Engineer: The target is a bacterial demethylase, possibly just one domain of it. Its sequence is: MIEKFKTKVGWTVYKIPAIKTTLWGGFGICDHCNSSTDFGYLIPVLNHYCCEKCFRDWEKTARFYPEDLEVENKRIKYYENILNIIEKRGKE

The site spans helical residues around Trp24, loop residues from Gly25 to Ser36, a strand bearing Asn47, and a helical face from Arg75 to Arg89. The starting antibody Fv, numbered sequentially along each chain, is: VH: QVQLVQSGAEVKKPGSSVKVSCEASGVTFRDSAFSWVRQAPGQGLEWMGGIVVYYELTNYAQKFQGRVTITADGLTSTVYMELSRLRSEDTAVYFCARILNDLKTKKVAIDIWGQGTMVTVSA VL: DIQMTQSPSSLSASVGDRVTITCRASQSIPKRLNWYQQKPGKAPSLLIFSASRLESGVPSRFSGSGSGTDFTLTISSLQPEDFATYYCQQYNPGLYTFGQGTKVEIK

The predicted pose of the binder on its target:
């Protein structure tokens, strides 16, 4: 199940399972440490998919920059199109 | 031994459509993802779009949005690409190719390519 | 879509030369970048994945570097079989893009 939430400082994040059905590339391999992960955190403002450790490390020091909201919003629109299809058609 | 075998060359008139097939063997088709990439004579590679078979999830490059449709048939393990409203600029070799996403080797790539299908658009 | 700009579009070099090809993404793509080699009449073949990792069987004279938006493919000592066209390719989830290619020719 894909979960959408906001960090304390206000960035949108998606928790995405990296099960075998996530074959589009870029999901399941942490962009920070290159580890494989069963689920991870897509951070649209960074365009990163992170394992939990790398996400928590980023979250500790993340700052909110209003000038980056336009980039975040464009990426949210892009990714939500893909993620909604995955959620709608996913079979458990 | 993964193989992608494409349908034969086609000659088309402007304004028509072409549908190229790509039969996959040596893979679990349902668990696979594929791209279509074209190359006009003397030109570079152009990613057209792709499909994740399990989800029937497609996405297309902006240049081809509205003209290209990629589909998959699990019964025949075949991926199709249909390009409509053909123009002379669409004359190219069209490749199907497998998208590999291997979490063990941490590799994401287009790794296996079909032989290519020449589509010629002329009046 | 994420634009990929390669430089140069072509170059002439001699056997033994060091060759450097660059690729710039229009937005950050961490290390989601591959390099391919294509010889005339053939499909492309993978050289480098994840910006810097060598595909199995690729000679160690090939190397890749970079992250974010700026990436480099280097051939440390050009060999006769390396005369080909080279493409970078980004793999942001769901939407890929190739650079326009760099043709490496015999001087």
């Amino acid at each position: 199940m894909i979960e959408k939430f906001k960090t304390k400082v206000g960035w949108t994040v998606y928790k995405i399972p990296a099960i075998k059905t996530t074959l589009w590339g870029g999901f399941g391999i942490c962009d920070h440490c290159n580890s494989s992960t069963d689920f991870g955190y897509l951070i649209p403002v960074l365009n990163h998919y992170c394992c939990e450790k790398c996400f928590r490390d980023w979250e500790k020091t993340a700052r909110f920059y209003p000038e980056d909201l336009e980039v975040e919003n464009k990426r949210i629109k892009y990714y939500e199109n893909i993620l909604n299809i995955i959620e709608k058609r996913g079979k458990e | 031994q993964v193989q992608l075998v494409q349908s034969g060359a086609e000659v088309k008139k402007p304004g028509s459509s072409v549908k190229v097939s790509c039969e996959a063997s040596g893979v679990t088709f349902r668990d696979s993802a594929f791209s279509w990439v074209r190359q006009a004579p003397g030109q570079g590679l152009e990613w057209m779009g792709g499909i994740v078979v399990y989800y029937e999830l497609t996405n297309y490059a902006q240049k081809f949005q509205g003209r290209v449709t990629i589909t998959a048939d699990g019964l025949t393990s075949t991926v199709y690409m249909e390009l409509s409203r053909l123009r002379s600029e669409d004359t190219a070799v069209y490749f199907c190719a497998r998208i590999l996403n291997d979490l063990k080797t941490k590799k994401v790539a287009i790794d296996i390519w079909g032989q290519g299908t020449m589509v010629t658009v002329s009046a | 879509d994420i634009q990929m700009t390669q430089s140069p579009s072509s170059l002439s070099a001699s056997v033994g030369d060091r060759v450097t090809i660059t690729c710039r993404a229009s937005q950050s793509i961490p290390k989601r970048l591959n390099w391919y080699q294509q010889k005339p009449g053939k499909a492309p073949s993978l050289l480098i994945f994840s910006a810097s990792r060598l595909e199995s069987g690729v000679p160690s004279r090939f190397s890749g570097s970079g992250s974010g938006t700026d990436f480099t493919l280097t051939i440390s000592s050009l060999q006769p079989e390396d005369f080909a066209t080279y493409y970078c390719q980004q793999y942001n989830p769901g939407l890929y893009t190739f650079g326009q290619g760099t043709k490496v020719e015999i001087k």

Analyst: All structures and binding effects here are computed, not measured. Antibody residues carry VH or VL; unlabelled residues are the target's.

Engineer: VH Val108 rests against Gly25. Is VH V108T predicted to bind more poorly than our reference, the starting design?

Analyst: No, better, so it becomes the reference. Threonine keeps that contact, and its hydroxyl may suit the exposed loop backbone, though it shows no new hydrogen bond.

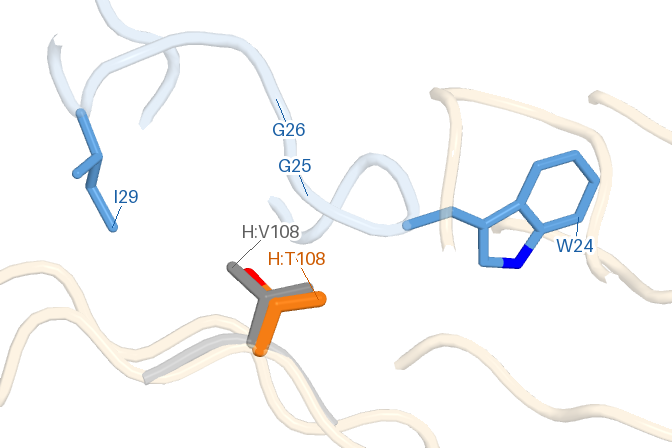
VH V108T near Gly25, with old side chains gray, new ones orange and target residues blue. Here and below, any dashes link polar atoms that lie close in one sampled model; the text goes by what most predictions agree on, which may be fewer bonds.

Engineer: VH Gly50, VH Ile99 and VL Tyr96 border Trp24, and VL Ser28's backbone hydrogen-bonds to Asn47. Predict how VH G50K + I99V with VL S28I + Y96N shifts affinity.

Analyst: Sharply downward, with no reliable binding pose. Lysine may crowd Trp24 while the smaller replacements withdraw support.

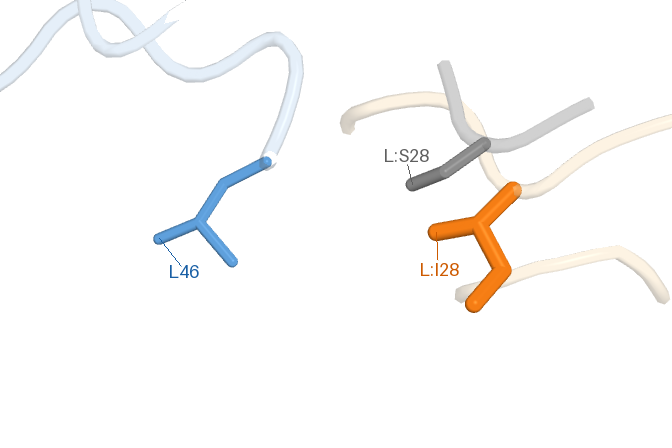
VL S28I near Leu46, overlaid on the reference pose.

Engineer: VH Val52 contacts Thr22, Leu23 and Trp24. VH Ile99, VL Tyr91 and VL Leu95 also adjoin Trp24. Tell me if VH V52P + I99V with VL Y91M + L95F compromises binding.

Analyst: Yes, severely, in the prediction. VL Phe95 meets Tyr78, but of these positions only VH Pro52 retains Trp24, suggesting a looser hydrophobic fit.

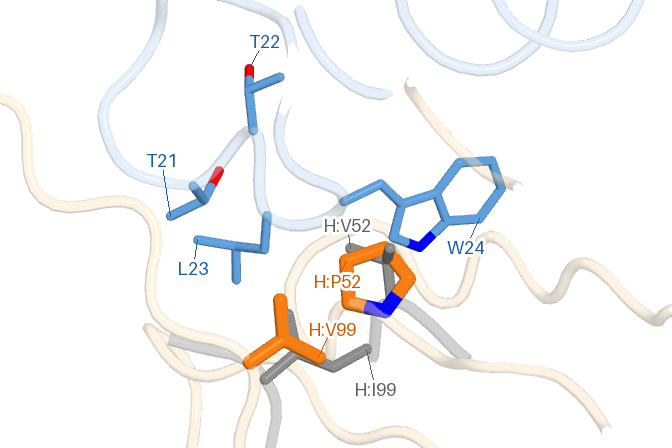
VH V52P + I99V beside Thr22, Leu23 and Trp24.

Engineer: VH Asn101 touches Thr22, and VL Tyr91 grazes Trp24. Would VH N101H with VL Y91H be considered affinity-maturing?

Analyst: Yes, it is predicted to mature affinity, and both changes enter the reference. VH His101 adds Gly25, Ile29 and a hydrogen bond to Phe27's backbone, while VL His91 stays peripheral. A flat, polar ring plausibly suits this glycine-rich loop, though neither change is isolated.

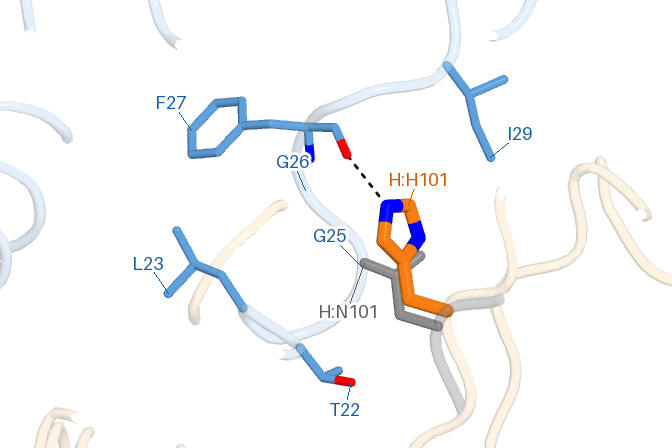
VH N101H beside Thr22, Gly25, Phe27 and Ile29.

Engineer: VH Phe34 skims Trp24, VH Glu56's backbone bonds to Arg89, and VH Leu103 and VH Lys106 flank Ile29. Would binding be better or worse after VH F34G + E56L + L103N + K106M?

Analyst: Far worse, by prediction, with no dependable pose. Losing phenylalanine may destabilize VH, and asparagine offers Ile29 less hydrophobic surface.

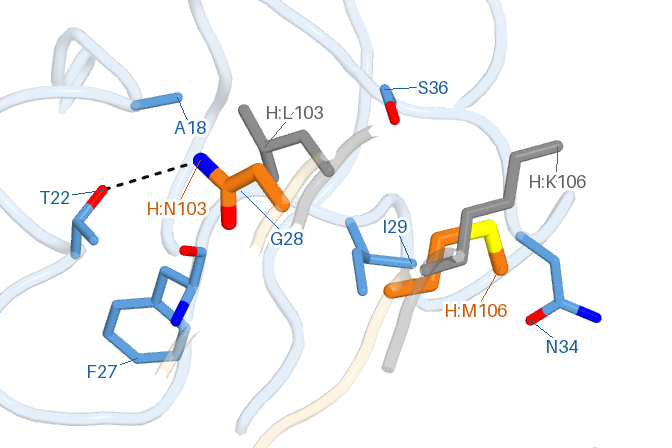
VH L103N + K106M near Gly28, Ile29, Asn34 and Ser36.

Engineer: VL Pro30 lies against Asp31 and His48. Is VL P30Y a poorer binder?

Analyst: Yes, it is predicted to be much poorer. Tyrosine keeps both neighbors and adds a hydrogen bond to Asp31's backbone, so the contacts don't explain the loss.

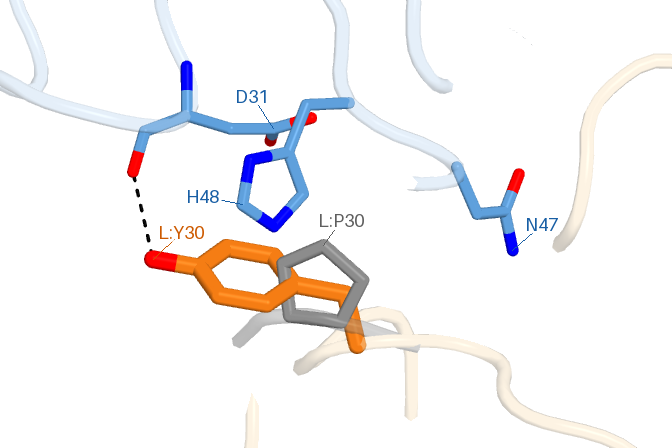
VL P30Y beside Asp31, Asn47 and His48.

Engineer: VH Tyr55 touches Ile19, Ile86 and Gly90. VL Pro93 nestles against Gly26, Phe27 and Tyr79. Which way does VH Y55F with VL P93T shift affinity?

Analyst: It likely drops steeply; no convincing pose emerges. The missing hydroxyl or a less rigid VL loop could be responsible.

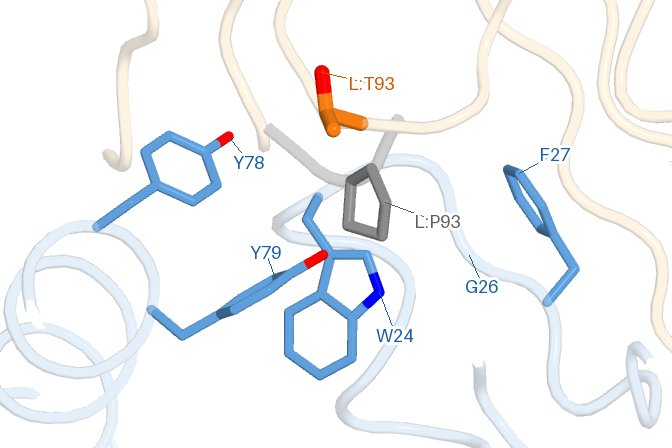
VL P93T near Gly26, Phe27, Tyr78 and Tyr79.

Engineer: VH His101, VH Leu103 and VH Lys106 surround Ile29, while VL Pro30 meets Asp31 and His48. Does VH H101R + L103I + K106Q with VL P30A compromise binding?

Analyst: Yes, predicted binding suffers greatly, and placement becomes uncertain. Long arginine and differently branched isoleucine may fit the target loop poorly.

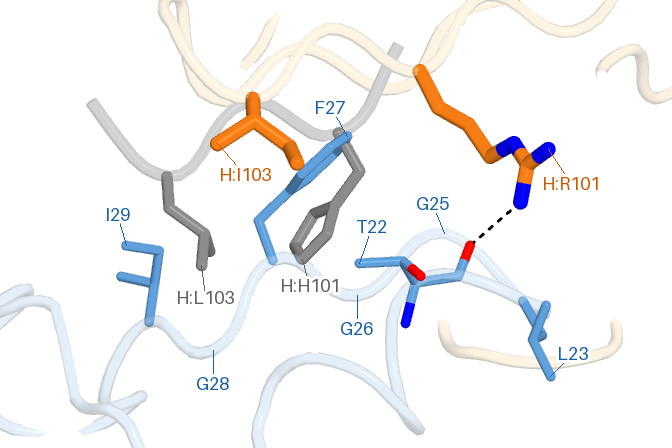
VH H101R + L103I near Thr22, Phe27, Gly28 and Ile29.

Engineer: VH Leu103 covers Gly28 and Ile29, its backbone bonding to Ser36. Would VH L103G mature affinity?

Analyst: No, it is expected to erode it heavily. Glycine holds none of those contacts, suggesting that leucine both supplies hydrophobic surface and steadies the backbone bond.

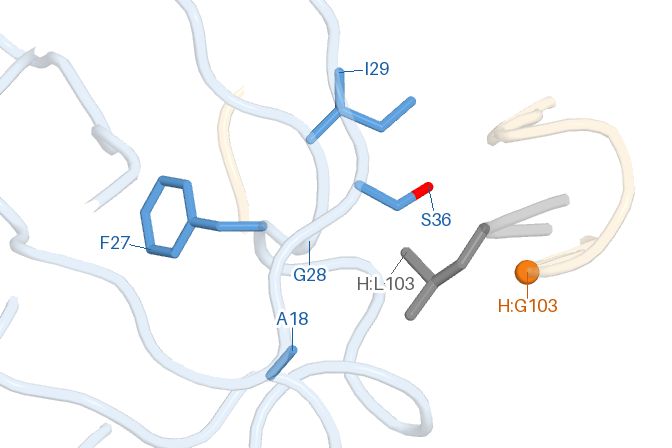
VH L103G near Gly28, Ile29 and Ser36.

Engineer: VL Gln27 hydrogen-bonds to Arg75, and VL Asn92 to Asn47 and Tyr79. VL Pro30 meets Asp31 and His48; VL Lys31 has no lasting contact. Is binding better or worse after VL Q27E + P30Y + K31R + N92Q?

Analyst: Better, as modelled, and this becomes the reference. VL Glu27 forms a salt bridge with Arg75 and bonds to Asn47. VL Gln92 keeps Tyr79 and reaches Tyr78, VL Tyr30 bonds to Leu46's backbone, and VL Arg31 stays unengaged. Charge pairing may help. Since VL P30Y loses alone, its companions either accommodate it or outweigh its cost.

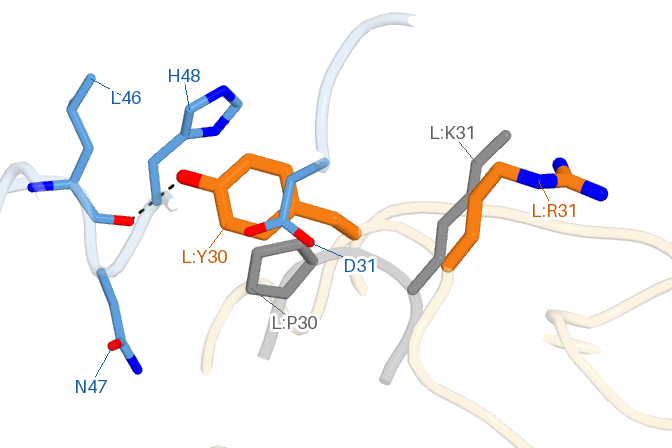
VL P30Y + K31R near Asp31, Leu46 and His48.

Engineer: VH Val52 and VH Leu57 flank Trp24, while VL Pro93 and VL Leu95 engage Tyr78. Is VH V52N + L57I with VL P93R + L95V a poorer binder?

Analyst: Yes, far poorer in the prediction, without a trustworthy pose. Polar and charged groups probably suit this hydrophobic patch badly.

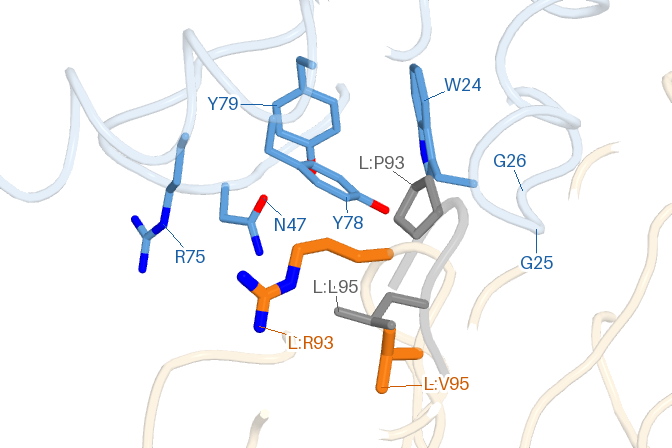
VL P93R + L95V near Trp24, Tyr78 and Tyr79.

Engineer: VH His101 bonds to Phe27, VL Tyr30 to Leu46, and VL Gln92 to Tyr79; VH Thr108 touches Gly25. Predict the shift for VH H101N + T108V with VL Y30F + Q92D.

Analyst: Strongly downward. All those hydrogen bonds disappear. VH Asn101 bonds to Thr22 and VL Asp92 to Asn47 instead, apparently without compensating.

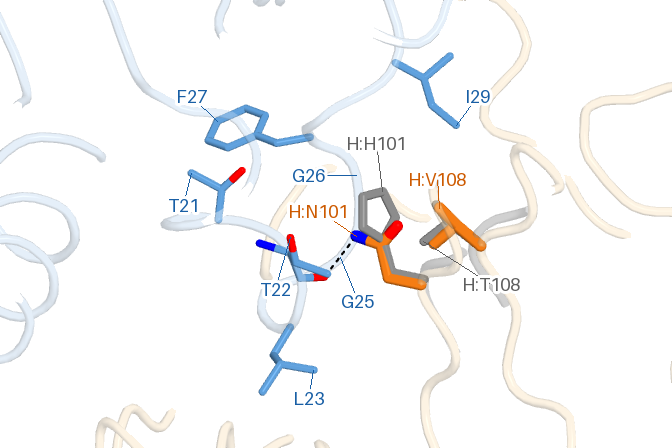
VH H101N + T108V beside Thr22, Gly25 and Phe27.

Engineer: VH Val52 meets Leu23 and Trp24, VH His101 and VL Pro93 contact Phe27, and VL Gly94 brushes Trp24. Tell me if VH V52L + H101R with VL P93F + G94F compromises binding.

Analyst: Yes, badly, according to the model. Both phenylalanines reach Trp24, but the pose shifts and VH Arg101 loses the target loop. The added bulk probably displaces the antibody.

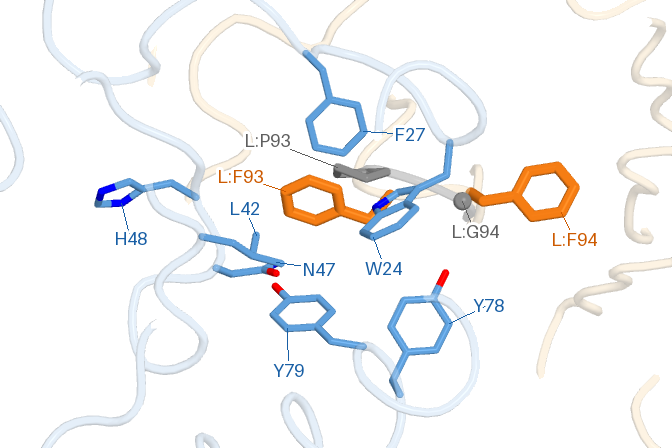
VL P93F + G94F near Trp24, Leu42, Asn47 and Tyr79.

Engineer: VH Tyr55 leans on Ile86 and Arg89, and VL Pro93 on Gly26, Phe27 and Tyr79. Would VH Y55E with VL P93L count as affinity-maturing?

Analyst: No, computed affinity erodes. VL Leu93 preserves proline's contacts, and VH Glu55 keeps Arg89 but loses Ile86 without gaining a salt bridge. Lost hydrophobic contact or loop rigidity may explain it.

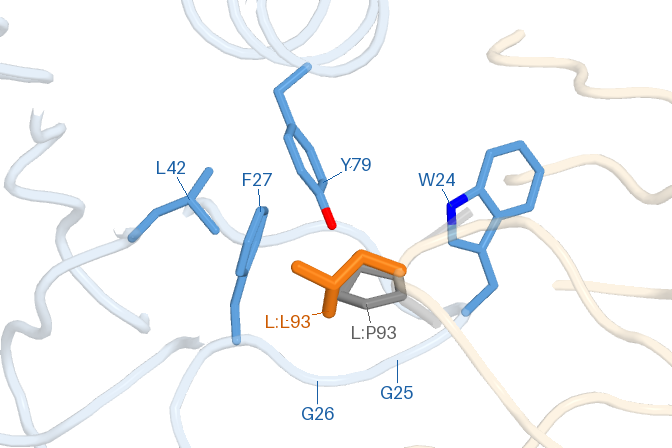
VL P93L beside Gly25, Gly26, Phe27 and Tyr79.

Engineer: From that same tyrosine and proline, is binding better or worse after VH Y55R with VL P93D?

Analyst: Much worse, the prediction says, with no credible pose. Arginine may repel Arg89, and aspartate may be costly to bury among aromatic rings.

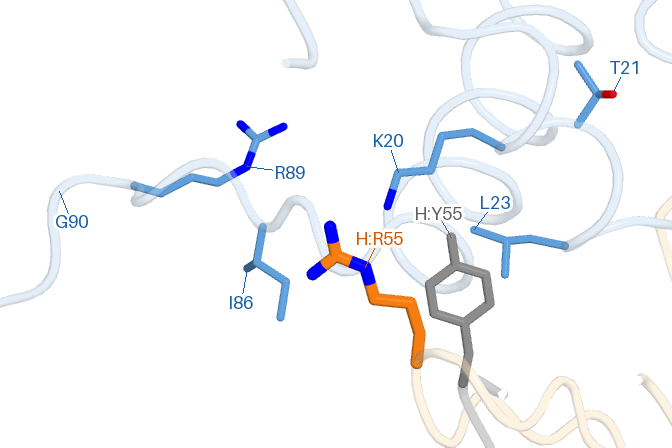
VH Y55R near Ile86, Arg89 and Gly90.

Engineer: Which design comes out best, and what does this target want?

Analyst: The one carrying VH N101H + V108T and VL Q27E + P30Y + K31R + Y91H + N92Q, predicted to bind far better than the start: VH: QVQLVQSGAEVKKPGSSVKVSCEASGVTFRDSAFSWVRQAPGQGLEWMGGIVVYYELTNYAQKFQGRVTITADGLTSTVYMELSRLRSEDTAVYFCARILHDLKTKKTAIDIWGQGTMVTVSA VL: DIQMTQSPSSLSASVGDRVTITCRASESIYRRLNWYQQKPGKAPSLLIFSASRLESGVPSRFSGSGSGTDFTLTISSLQPEDFATYYCQQHQPGLYTFGQGTKVEIK

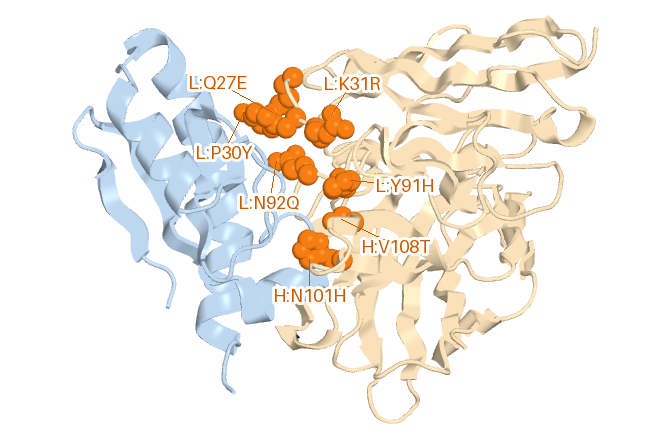
The final complex, with the target pale blue, the antibody pale orange and changed side chains as orange spheres.

Analyst: The predictions favor hydrophobic VH Val52, VH Tyr55 and VH Leu57 against Leu23, Trp24 and the Ile86 helix. Along the glycine-rich loop they favor a polar ring at VH His101, hydrophobic bulk at VH Leu103 and a small hydroxyl at VH Thr108. On the other side, VL Glu27 and VL Arg32 pair with the opposite charges of Arg75 and Asp31, while VL Gln92 and rigid VL Pro93 meet Tyr78 and Tyr79.

They disfavor stripping VH Leu103, adding VL Tyr30 alone, crowding Trp24, and replacing VH Tyr55 or VL Pro93. The evidence is firmest for the single changes, VH V108T, VH L103G and VL P30Y; other preferences are inferred from combinations and modelled contacts.